Target, a phycobilisome protein from Oscillatoriales: MHPELLSLLETAEQRYLEPKEIELYRRHAASLNRRLQTYELLREQETNIFQAIADGLVKILPNESEQNLERCLKYWLLIVRYSATAMLINDLSYLQNRLQDWVKGFLETYETYQIDVQIYELLMQESTNHLSPDDLRLLEPVFQKAKDLIIPTETGNS

Starting design, an 87-residue minibinder: MSKEEKQLERLKKRFARTVKALKKNGLSEKEMIVVLKIIVVKAEIDVPLKVLKEAIKKLLELIEDFDDESAKNFRKELKEILKEEDN

Here is the predicted structure of the unmutated complex.
Amino acid sequence: MHPELLSLLETAEQRYLEPKEIELYRRHAASLNRRLQTYELLREQETNIFQAIADGLVKILPNESEQNLERCLKYWLLIVRYSATAMLINDLSYLQNRLQDWVKGFLETYETYQIDVQIYELLMQESTNHLSPDDLRLLEPVFQKAKDLIIPTETGNS
Amino acid sequence: MSKEEKQLERLKKRFARTVKALKKNGLSEKEMIVVLKIIVVKAEIDVPLKVLKEAIKKLLELIEDFDDESAKNFRKELKEILKEEDN
């Protein structure tokens, strides 16, 4: 979607758009506007969602050091931001390209599986509390993709 | 030019060219704002906050005379970004 929109913008810099090209732009803009509303709401609720995740995490994992929990929360915040961008542009490969290499290196360095499982479950719970079902329909595919990348079945031997 | 100066120049040109091209083609302020918001969202991820803030000052100039409610709301959002701390 964004590459096609960028192509239309580049064309418009060079010449007047034809009626069919204007129609394509308007279709893409309407689709993006709907996704943009979900994106903006998630960004607005981000602090509330992650504060609730942090509070729940301390209760669920009382023996984990605060340093380990904080480290995991910081990269899950980045994961949620990349996921929101992937939803906005409707491109799961964007998420995979941003996460796969650096996340893999991080996960191999730190044993964070249990923390990641709990953060993901709390993320889904708190998202239901702060977002509408329509918003969640747009975010669920990208959150599931992030889960698959961060909590891989090969670590759990599945 | 430094990496940041190149990023800033590209972003300012992207905003200006986008507004000019879409106005030329008769698209509404609302339709332009959607695309400009997307460019800002991607820039929030791709460039340092100080670069984004400087580019936003240019964007505010480009849309200062827009009258649509979406443009008024967008200008408020952009001004909030200018208030954010750099670290």

The site was a mostly helical surface of the target. Binder helix 1 lay against target Leu9, Ala12 and Glu13 and reached the loop bearing Tyr16 and Leu17. The binder's next loop covered target Tyr25 and Arg26, and helix 2 ran along a hydrophobic strip formed by target Leu32, Leu36, Tyr39 and Leu88.

All structures and binding outcomes here came from computation, not from experiment. Each candidate carried one or two binder substitutions and was compared with the incumbent, the best design up to that point, from which it was made.

## Candidate 1: Asn25→Phe

Asn25→Phe gave a large predicted loss. In helix 1, Asn25 had rested against target Tyr16 and Leu17 and hydrogen-bonded to the Leu17 backbone. With phenylalanine, the binder could not be placed reliably. The ring cannot make that bond and may also have been too bulky for the target loop.

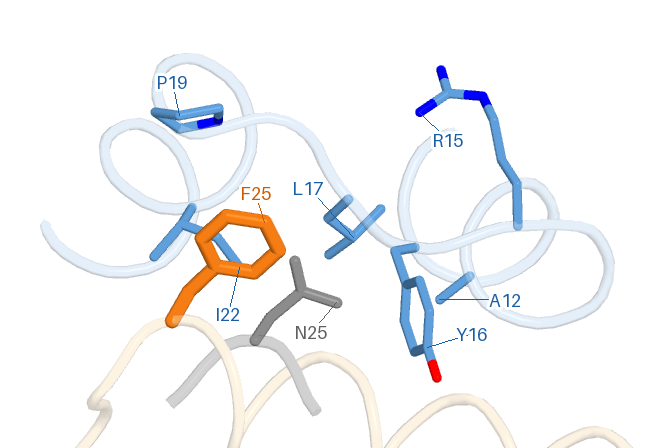
Asn25→Phe, with the old side chain in gray, the new one in orange and target residues, including Tyr16 and Leu17, in blue. Throughout, dashed lines are the polar contacts of just the one model drawn; the description keeps to bonds found in a majority of the models.

## Candidate 2: Met32→Ile + Ile45→Asp

The predicted effect of Met32→Ile + Ile45→Asp was positive, and this candidate became the incumbent. Both positions lay in helix 2. Residue 32 only grazed target Tyr25 before and after. Ile45 had hardly reached target Thr85 and Tyr94, whereas Asp45 hydrogen-bonded to both, leaned on Tyr82 and bonded through its own backbone to Arg98. A carboxylate suits such hydroxyl-bearing neighbours, a plausible source of the gain, although neither substitution was tried alone.

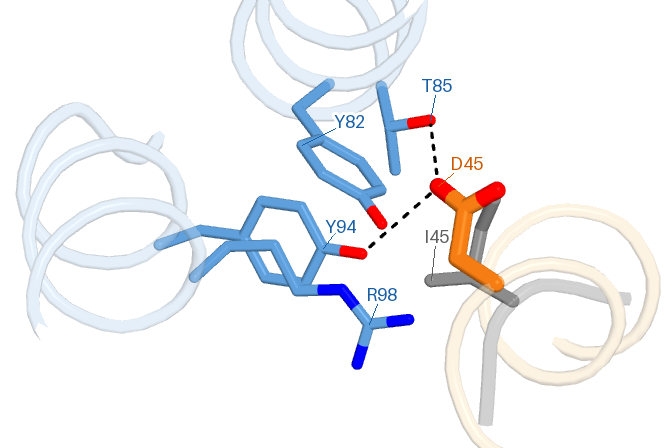
Ile45→Asp among target Tyr82, Thr85, Tyr94 and Arg98.

## Candidate 3: Ala21→Phe + Val41→Phe

Ala21→Phe + Val41→Phe was predicted to diminish binding sharply. Ala21 in helix 1 had sat against target Ala12 and Glu13, and Val41 in helix 2 against target Tyr39 and Leu88. The variant yielded no trustworthy model of the complex. Either ring, or both, may have crowded a closely fitted surface.

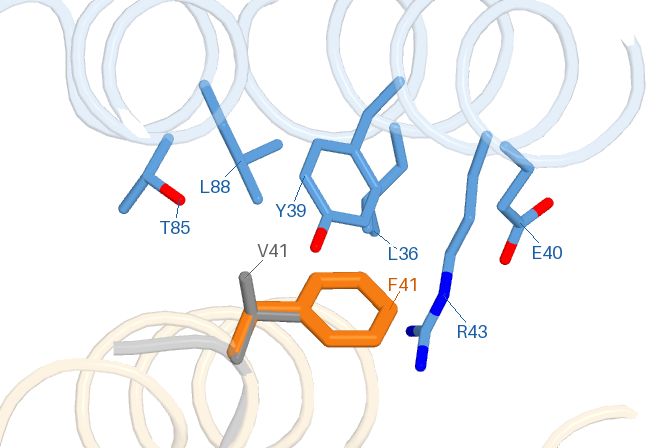
Val41→Phe near target Tyr39 and Leu88, with the variant laid onto the earlier design's pose.

## Candidate 4: Val41→Ile

Val41→Ile was predicted to be harmless, but brought no advantage and was not kept. Isoleucine met target Tyr39 and Leu88 as valine had, suggesting room for one more carbon on a branched, nonpolar side chain.

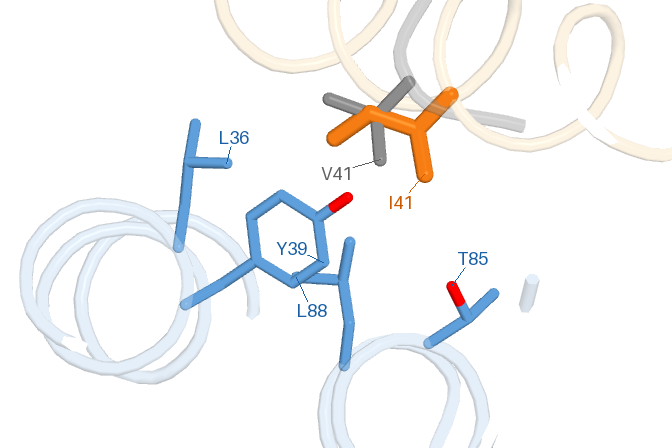
Val41→Ile beside target Leu36, Tyr39, Thr85 and Leu88.

## Candidate 5: Arg14→Leu

A large predicted loss followed Arg14→Leu. In the incumbent, this helix 1 arginine only brushed target Leu6. Leucine made no lasting contact, while binder Arg17 gained a salt bridge to target Glu13. Arg14 had paired with Glu13 in the starting design, so its charge may have mattered, but the contact changes did not explain a loss this large.

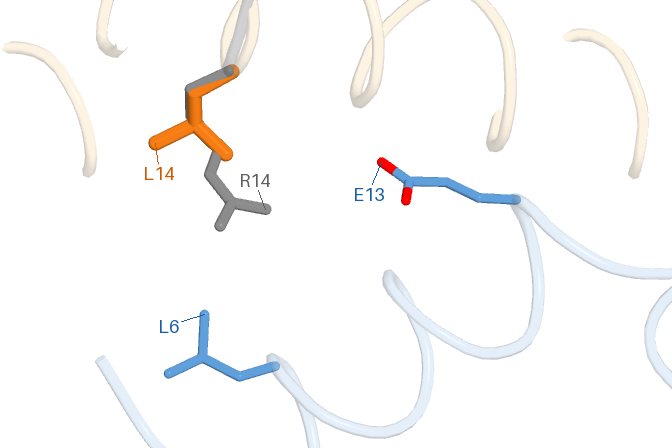
Arg14→Leu with target Leu6 and Glu13.

## Candidate 6: Val41→Asn

Val41→Asn was predicted to be harmful. Asparagine still lay against target Tyr39 and Leu88. Since isoleucine had been tolerated, polarity was a likelier cause than size: an amide pressed against hydrophobic groups gives up bonds to water for little in return.

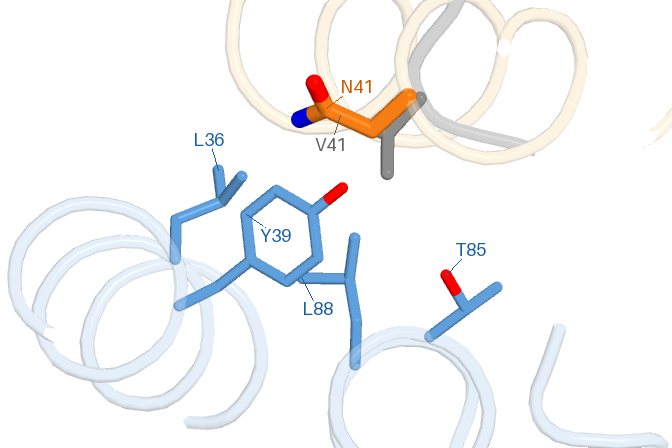
Val41→Asn beside target Tyr39 and Leu88.

## Candidate 7: Ile39→Phe

Ile39→Phe was predicted to boost binding and was carried into the new incumbent. From helix 2, isoleucine had scarcely reached target Met1. Phenylalanine settled against both Met1 and Leu9, so the larger side chain probably covered hydrophobic surface that had gone unused.

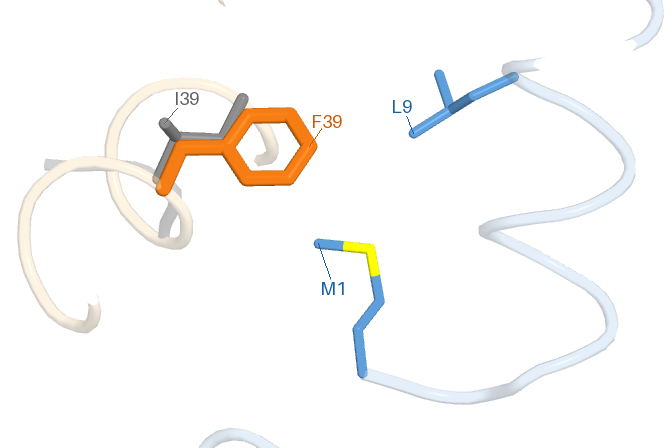
Ile39→Phe with target Met1 and Leu9.

## Candidate 8: Glu31→Tyr + Val34→Tyr

For Glu31→Tyr + Val34→Tyr, both in helix 2, the predicted effect was strongly negative. Glu31 had formed a salt bridge with target Arg26 and a backbone hydrogen bond to Tyr25, whereas Tyr31 touched only target Ala29. Tyr34 kept valine's contacts with target Leu32 and Asn33, adding Leu36 and a hydrogen bond to Asn33. The lost polar pairing or the bulk of the rings may have outweighed these additions, but the two substitutions could not be separated.

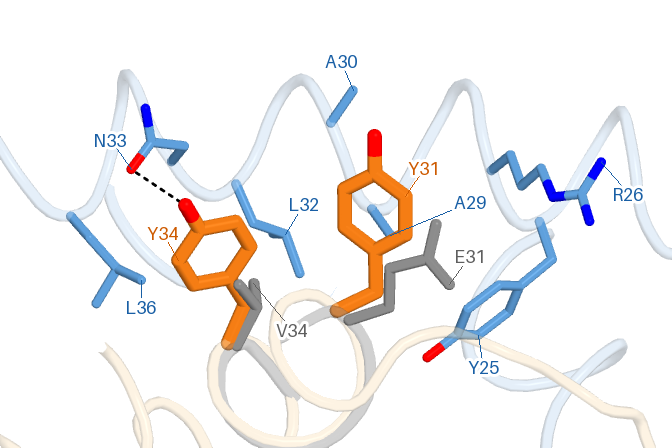
Glu31→Tyr + Val34→Tyr along target Tyr25, Arg26, Ala29, Leu32, Asn33 and Leu36.

## Candidate 9: Asp46→Glu

Asp46→Glu left predicted binding about level, and the incumbent stood. Asp46 in helix 2 had formed a salt bridge with target Arg98. The longer glutamate merely skimmed target Tyr94 and Arg98, and binder Lys42 lost contact with target Ile89. The bridge therefore seemed dispensable.

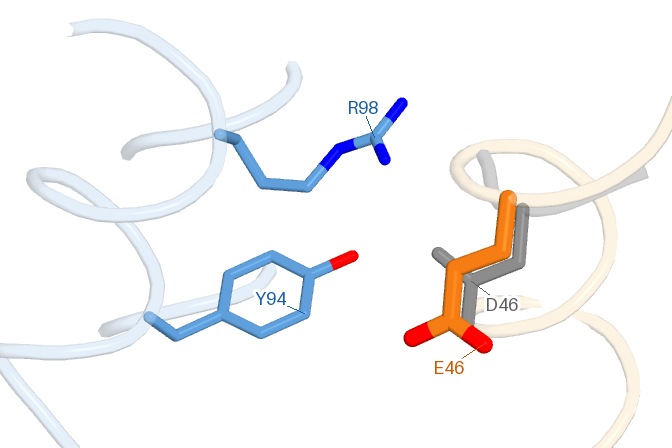
Asp46→Glu near target Tyr94 and Arg98.

## Candidate 10: Ala21→Asn

The predicted effect of Ala21→Asn was neutral, so alanine stayed. Asparagine kept the contacts with target Ala12 and Glu13. Binder Arg14 and Arg17 both let go of Glu13, while binder Ile38 picked up target Leu36. These shifts may have offset one another.

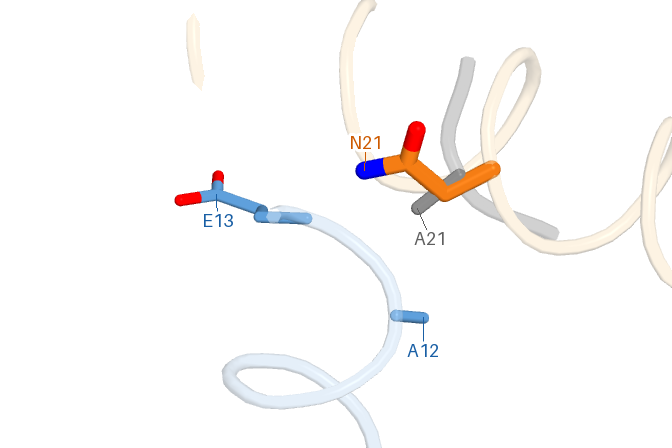
Ala21→Asn against target Ala12 and Glu13.

## Candidate 11: Leu27→Asp

Leu27→Asp was predicted to be very harmful. From the binder's loop, Leu27 had covered target Tyr25 and Arg26, and with aspartate no dependable binding arrangement emerged. Despite the arginine's positive charge, this spot apparently needed nonpolar cover, which a short acid cannot provide.

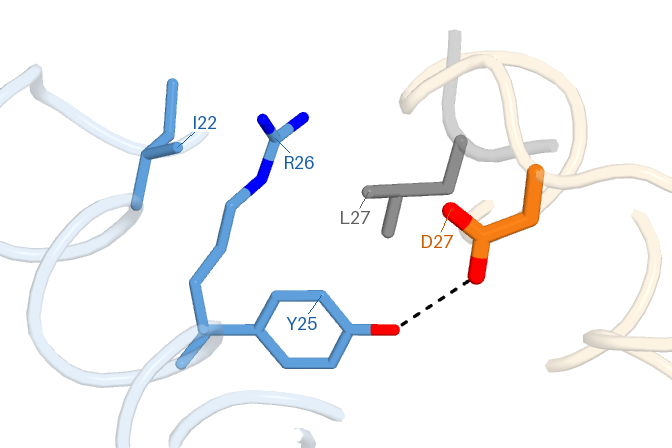
Leu27→Asp near target Ile22, Tyr25 and Arg26.

## Candidate 12: Asn25→Ile + Asp45→Arg

Asn25→Ile + Asp45→Arg produced a large predicted loss. Ile25 touched target Ala12, Leu17 and Ile22 but lacked asparagine's bond to the Leu17 backbone. Arg45 lay against target Arg81, Tyr82 and Thr85 without aspartate's hydrogen bonds, bringing its charge close to target Arg43 and Arg81.

Elsewhere, binder Lys42 came near the like-charged target Arg98, binder Arg14 lost its bridge to target Glu13, and binder Glu31 lost its bond to target Tyr25. Repulsion and missing hydrogen bonds were both plausible causes, and neither substitution could be blamed alone.

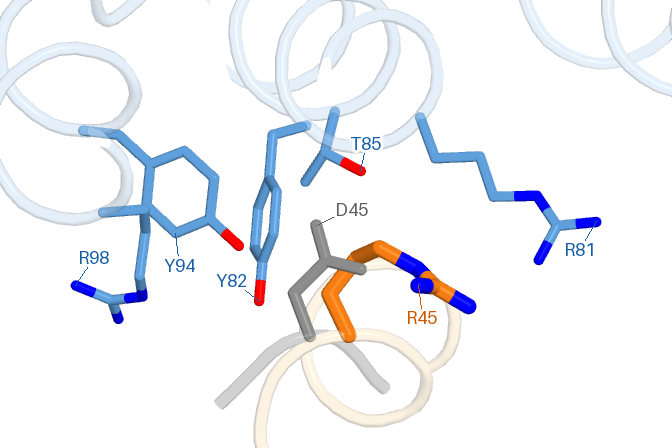
Asp45→Arg among target Arg81, Tyr82, Thr85, Tyr94 and Arg98.

## Candidate 13: Val34→Ser

Val34→Ser was predicted to diminish binding greatly. Serine traded valine's packing against target Leu32 and Asn33 for a hydrogen bond to Asn33, and binder Lys42 came away from target Ile89. Nonpolar contact here appeared to be worth much more than the new bond.

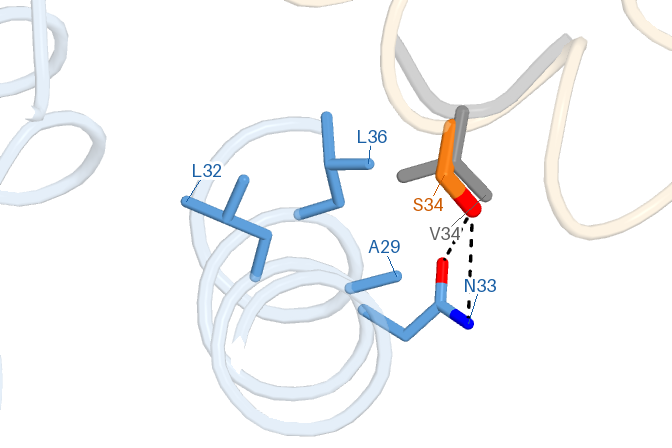
Val34→Ser beside target Leu32 and Asn33.

## Candidate 14: Glu31→Trp + Asp46→Glu

Together, Glu31→Trp + Asp46→Glu had a negative predicted effect. Trp31 kept the backbone bond to target Tyr25 and spread over Ala29, Ala30 and Asn33, but gave up the Arg26 salt bridge. Glu46 held no steady contact, binder Arg14 lost its bridge to target Glu13, and binder Asp45 gained packing against target Tyr94. Because Asp46→Glu alone had been neutral, the tryptophan was the likelier cause, perhaps through the lost charge pair.

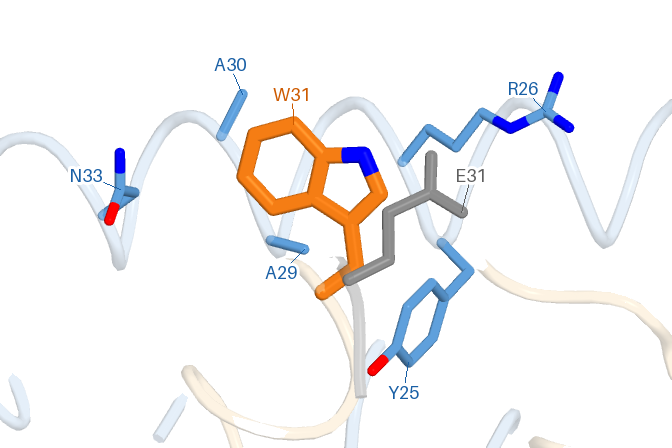
Glu31→Trp with target Tyr25, Arg26, Ala29, Ala30 and Asn33.

## Candidate 15: Asp45→Asn

Asp45→Asn made little predicted difference and was not adopted. Asparagine retained the contact with target Tyr82 and the hydrogen bond to Thr85, though not the bonds to Tyr94 and Arg98. A small polar group able to reach Thr85 seemed sufficient, even without a negative charge.

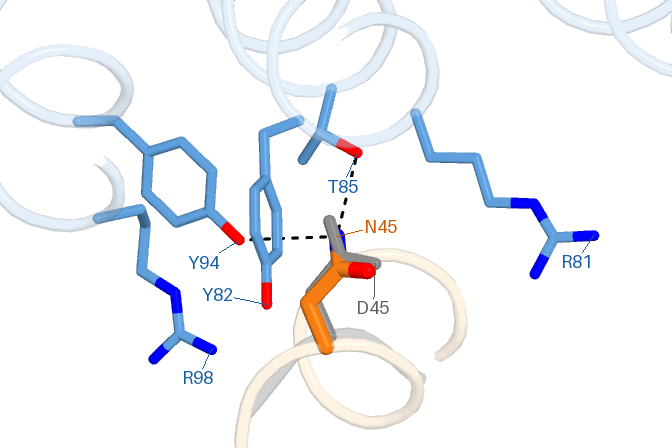
Asp45→Asn among target Tyr82, Thr85, Tyr94 and Arg98.

## Candidate 16: Leu27→Met

Leu27→Met came with a predicted loss. Methionine kept leucine's contacts with target Tyr25 and Arg26 and added Ile22, so the contacts did not account for the result. Its more flexible chain may have been costlier to hold in place.

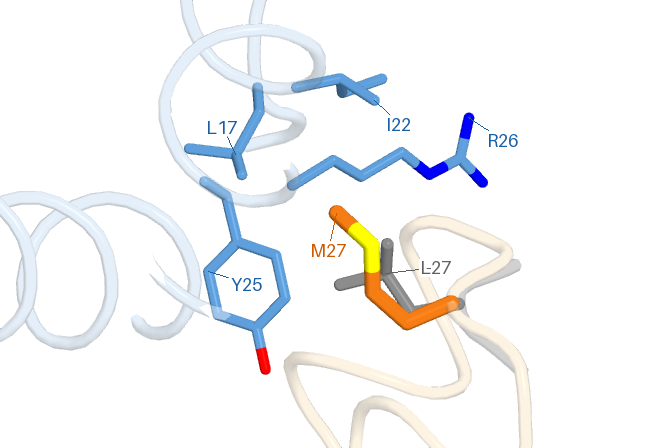
Leu27→Met near target Leu17, Ile22, Tyr25 and Arg26.

## Candidate 17: Ile38→Thr

Ile38→Thr was predicted to be helpful, making this candidate the incumbent. In helix 2, threonine met target Met1, Leu32 and Leu88, just as isoleucine had. The smaller side chain may have fitted more easily, but the unchanged partners left the reason open.

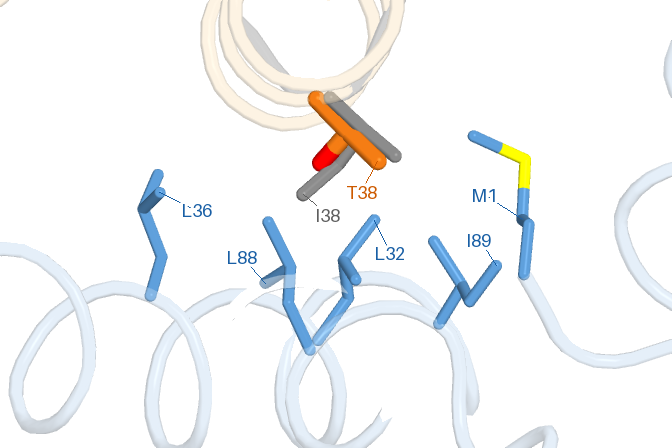
Ile38→Thr among target Met1, Leu32 and Leu88.

## Candidate 18: Lys24→Gly + Leu27→Met

Lys24→Gly + Leu27→Met was predicted to be harmful. Lys24 in helix 1 had hydrogen-bonded to the backbone of target Ala12 and lain against Tyr16, while glycine kept only a glancing contact with Tyr16. Met27 touched target Ile22 and Tyr25 but not Arg26. Leu27→Met alone had already given a predicted loss, so glycine's share was uncertain.

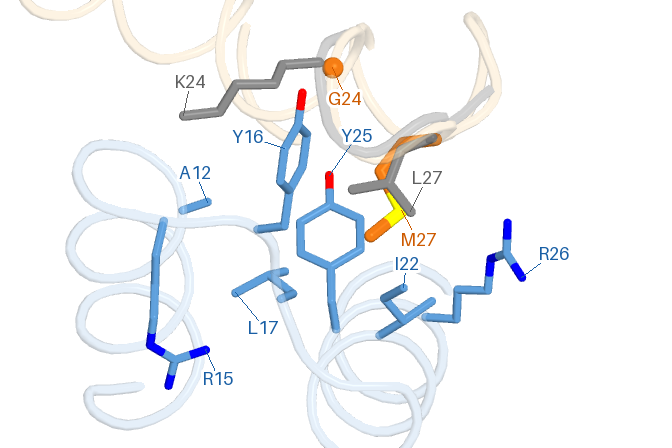
Lys24→Gly + Leu27→Met with target Ala12, Tyr16, Ile22, Tyr25 and Arg26.

## The best design and what the target favored

Candidate 17 was the best overall: MSKEEKQLERLKKRFARTVKALKKNGLSEKEIIVVLKTFVVKAEDDVPLKVLKEAIKKLLELIEDFDDESAKNFRKELKEILKEEDN

It carried Met32→Ile + Ile38→Thr + Ile39→Phe + Ile45→Asp. Together these gave a large predicted gain over the start, with a confidently modelled interface.

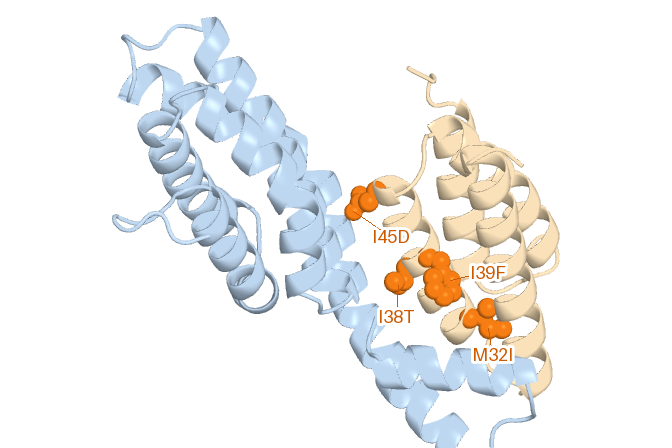
The final complex, with the target in pale blue, the binder in pale orange and side chains that differ from the start as orange spheres.

The predictions favored a largely nonpolar centre with side chains sized to fit. That meant binder Leu27 over target Tyr25 and Arg26, Val34 against target Leu32 and Asn33, and valine or isoleucine at 41 against target Tyr39 and Leu88. A larger ring was favored at binder position 39, reaching target Met1 and Leu9, while neighbouring position 38 did better with the smaller threonine.

Around that centre, they favored polar groups with specific partners: binder Asn25 for the target Leu17 backbone, Glu31 for target Arg26, and aspartate or asparagine at 45 for target Thr85. Binder Arg14, near target Glu13, was strongly preferred to leucine, although the reason was unclear. Binder positions 21 and 46 tolerated modest changes.

The predictions argued against polar replacements at binder positions 27, 34 and 41, methionine at 27 and phenylalanine at 25. On the weaker evidence of paired substitutions, they also disfavored aromatic rings at 21, 31, 34 and 41, isoleucine at 25, and a positive charge at 45 among the target's arginines.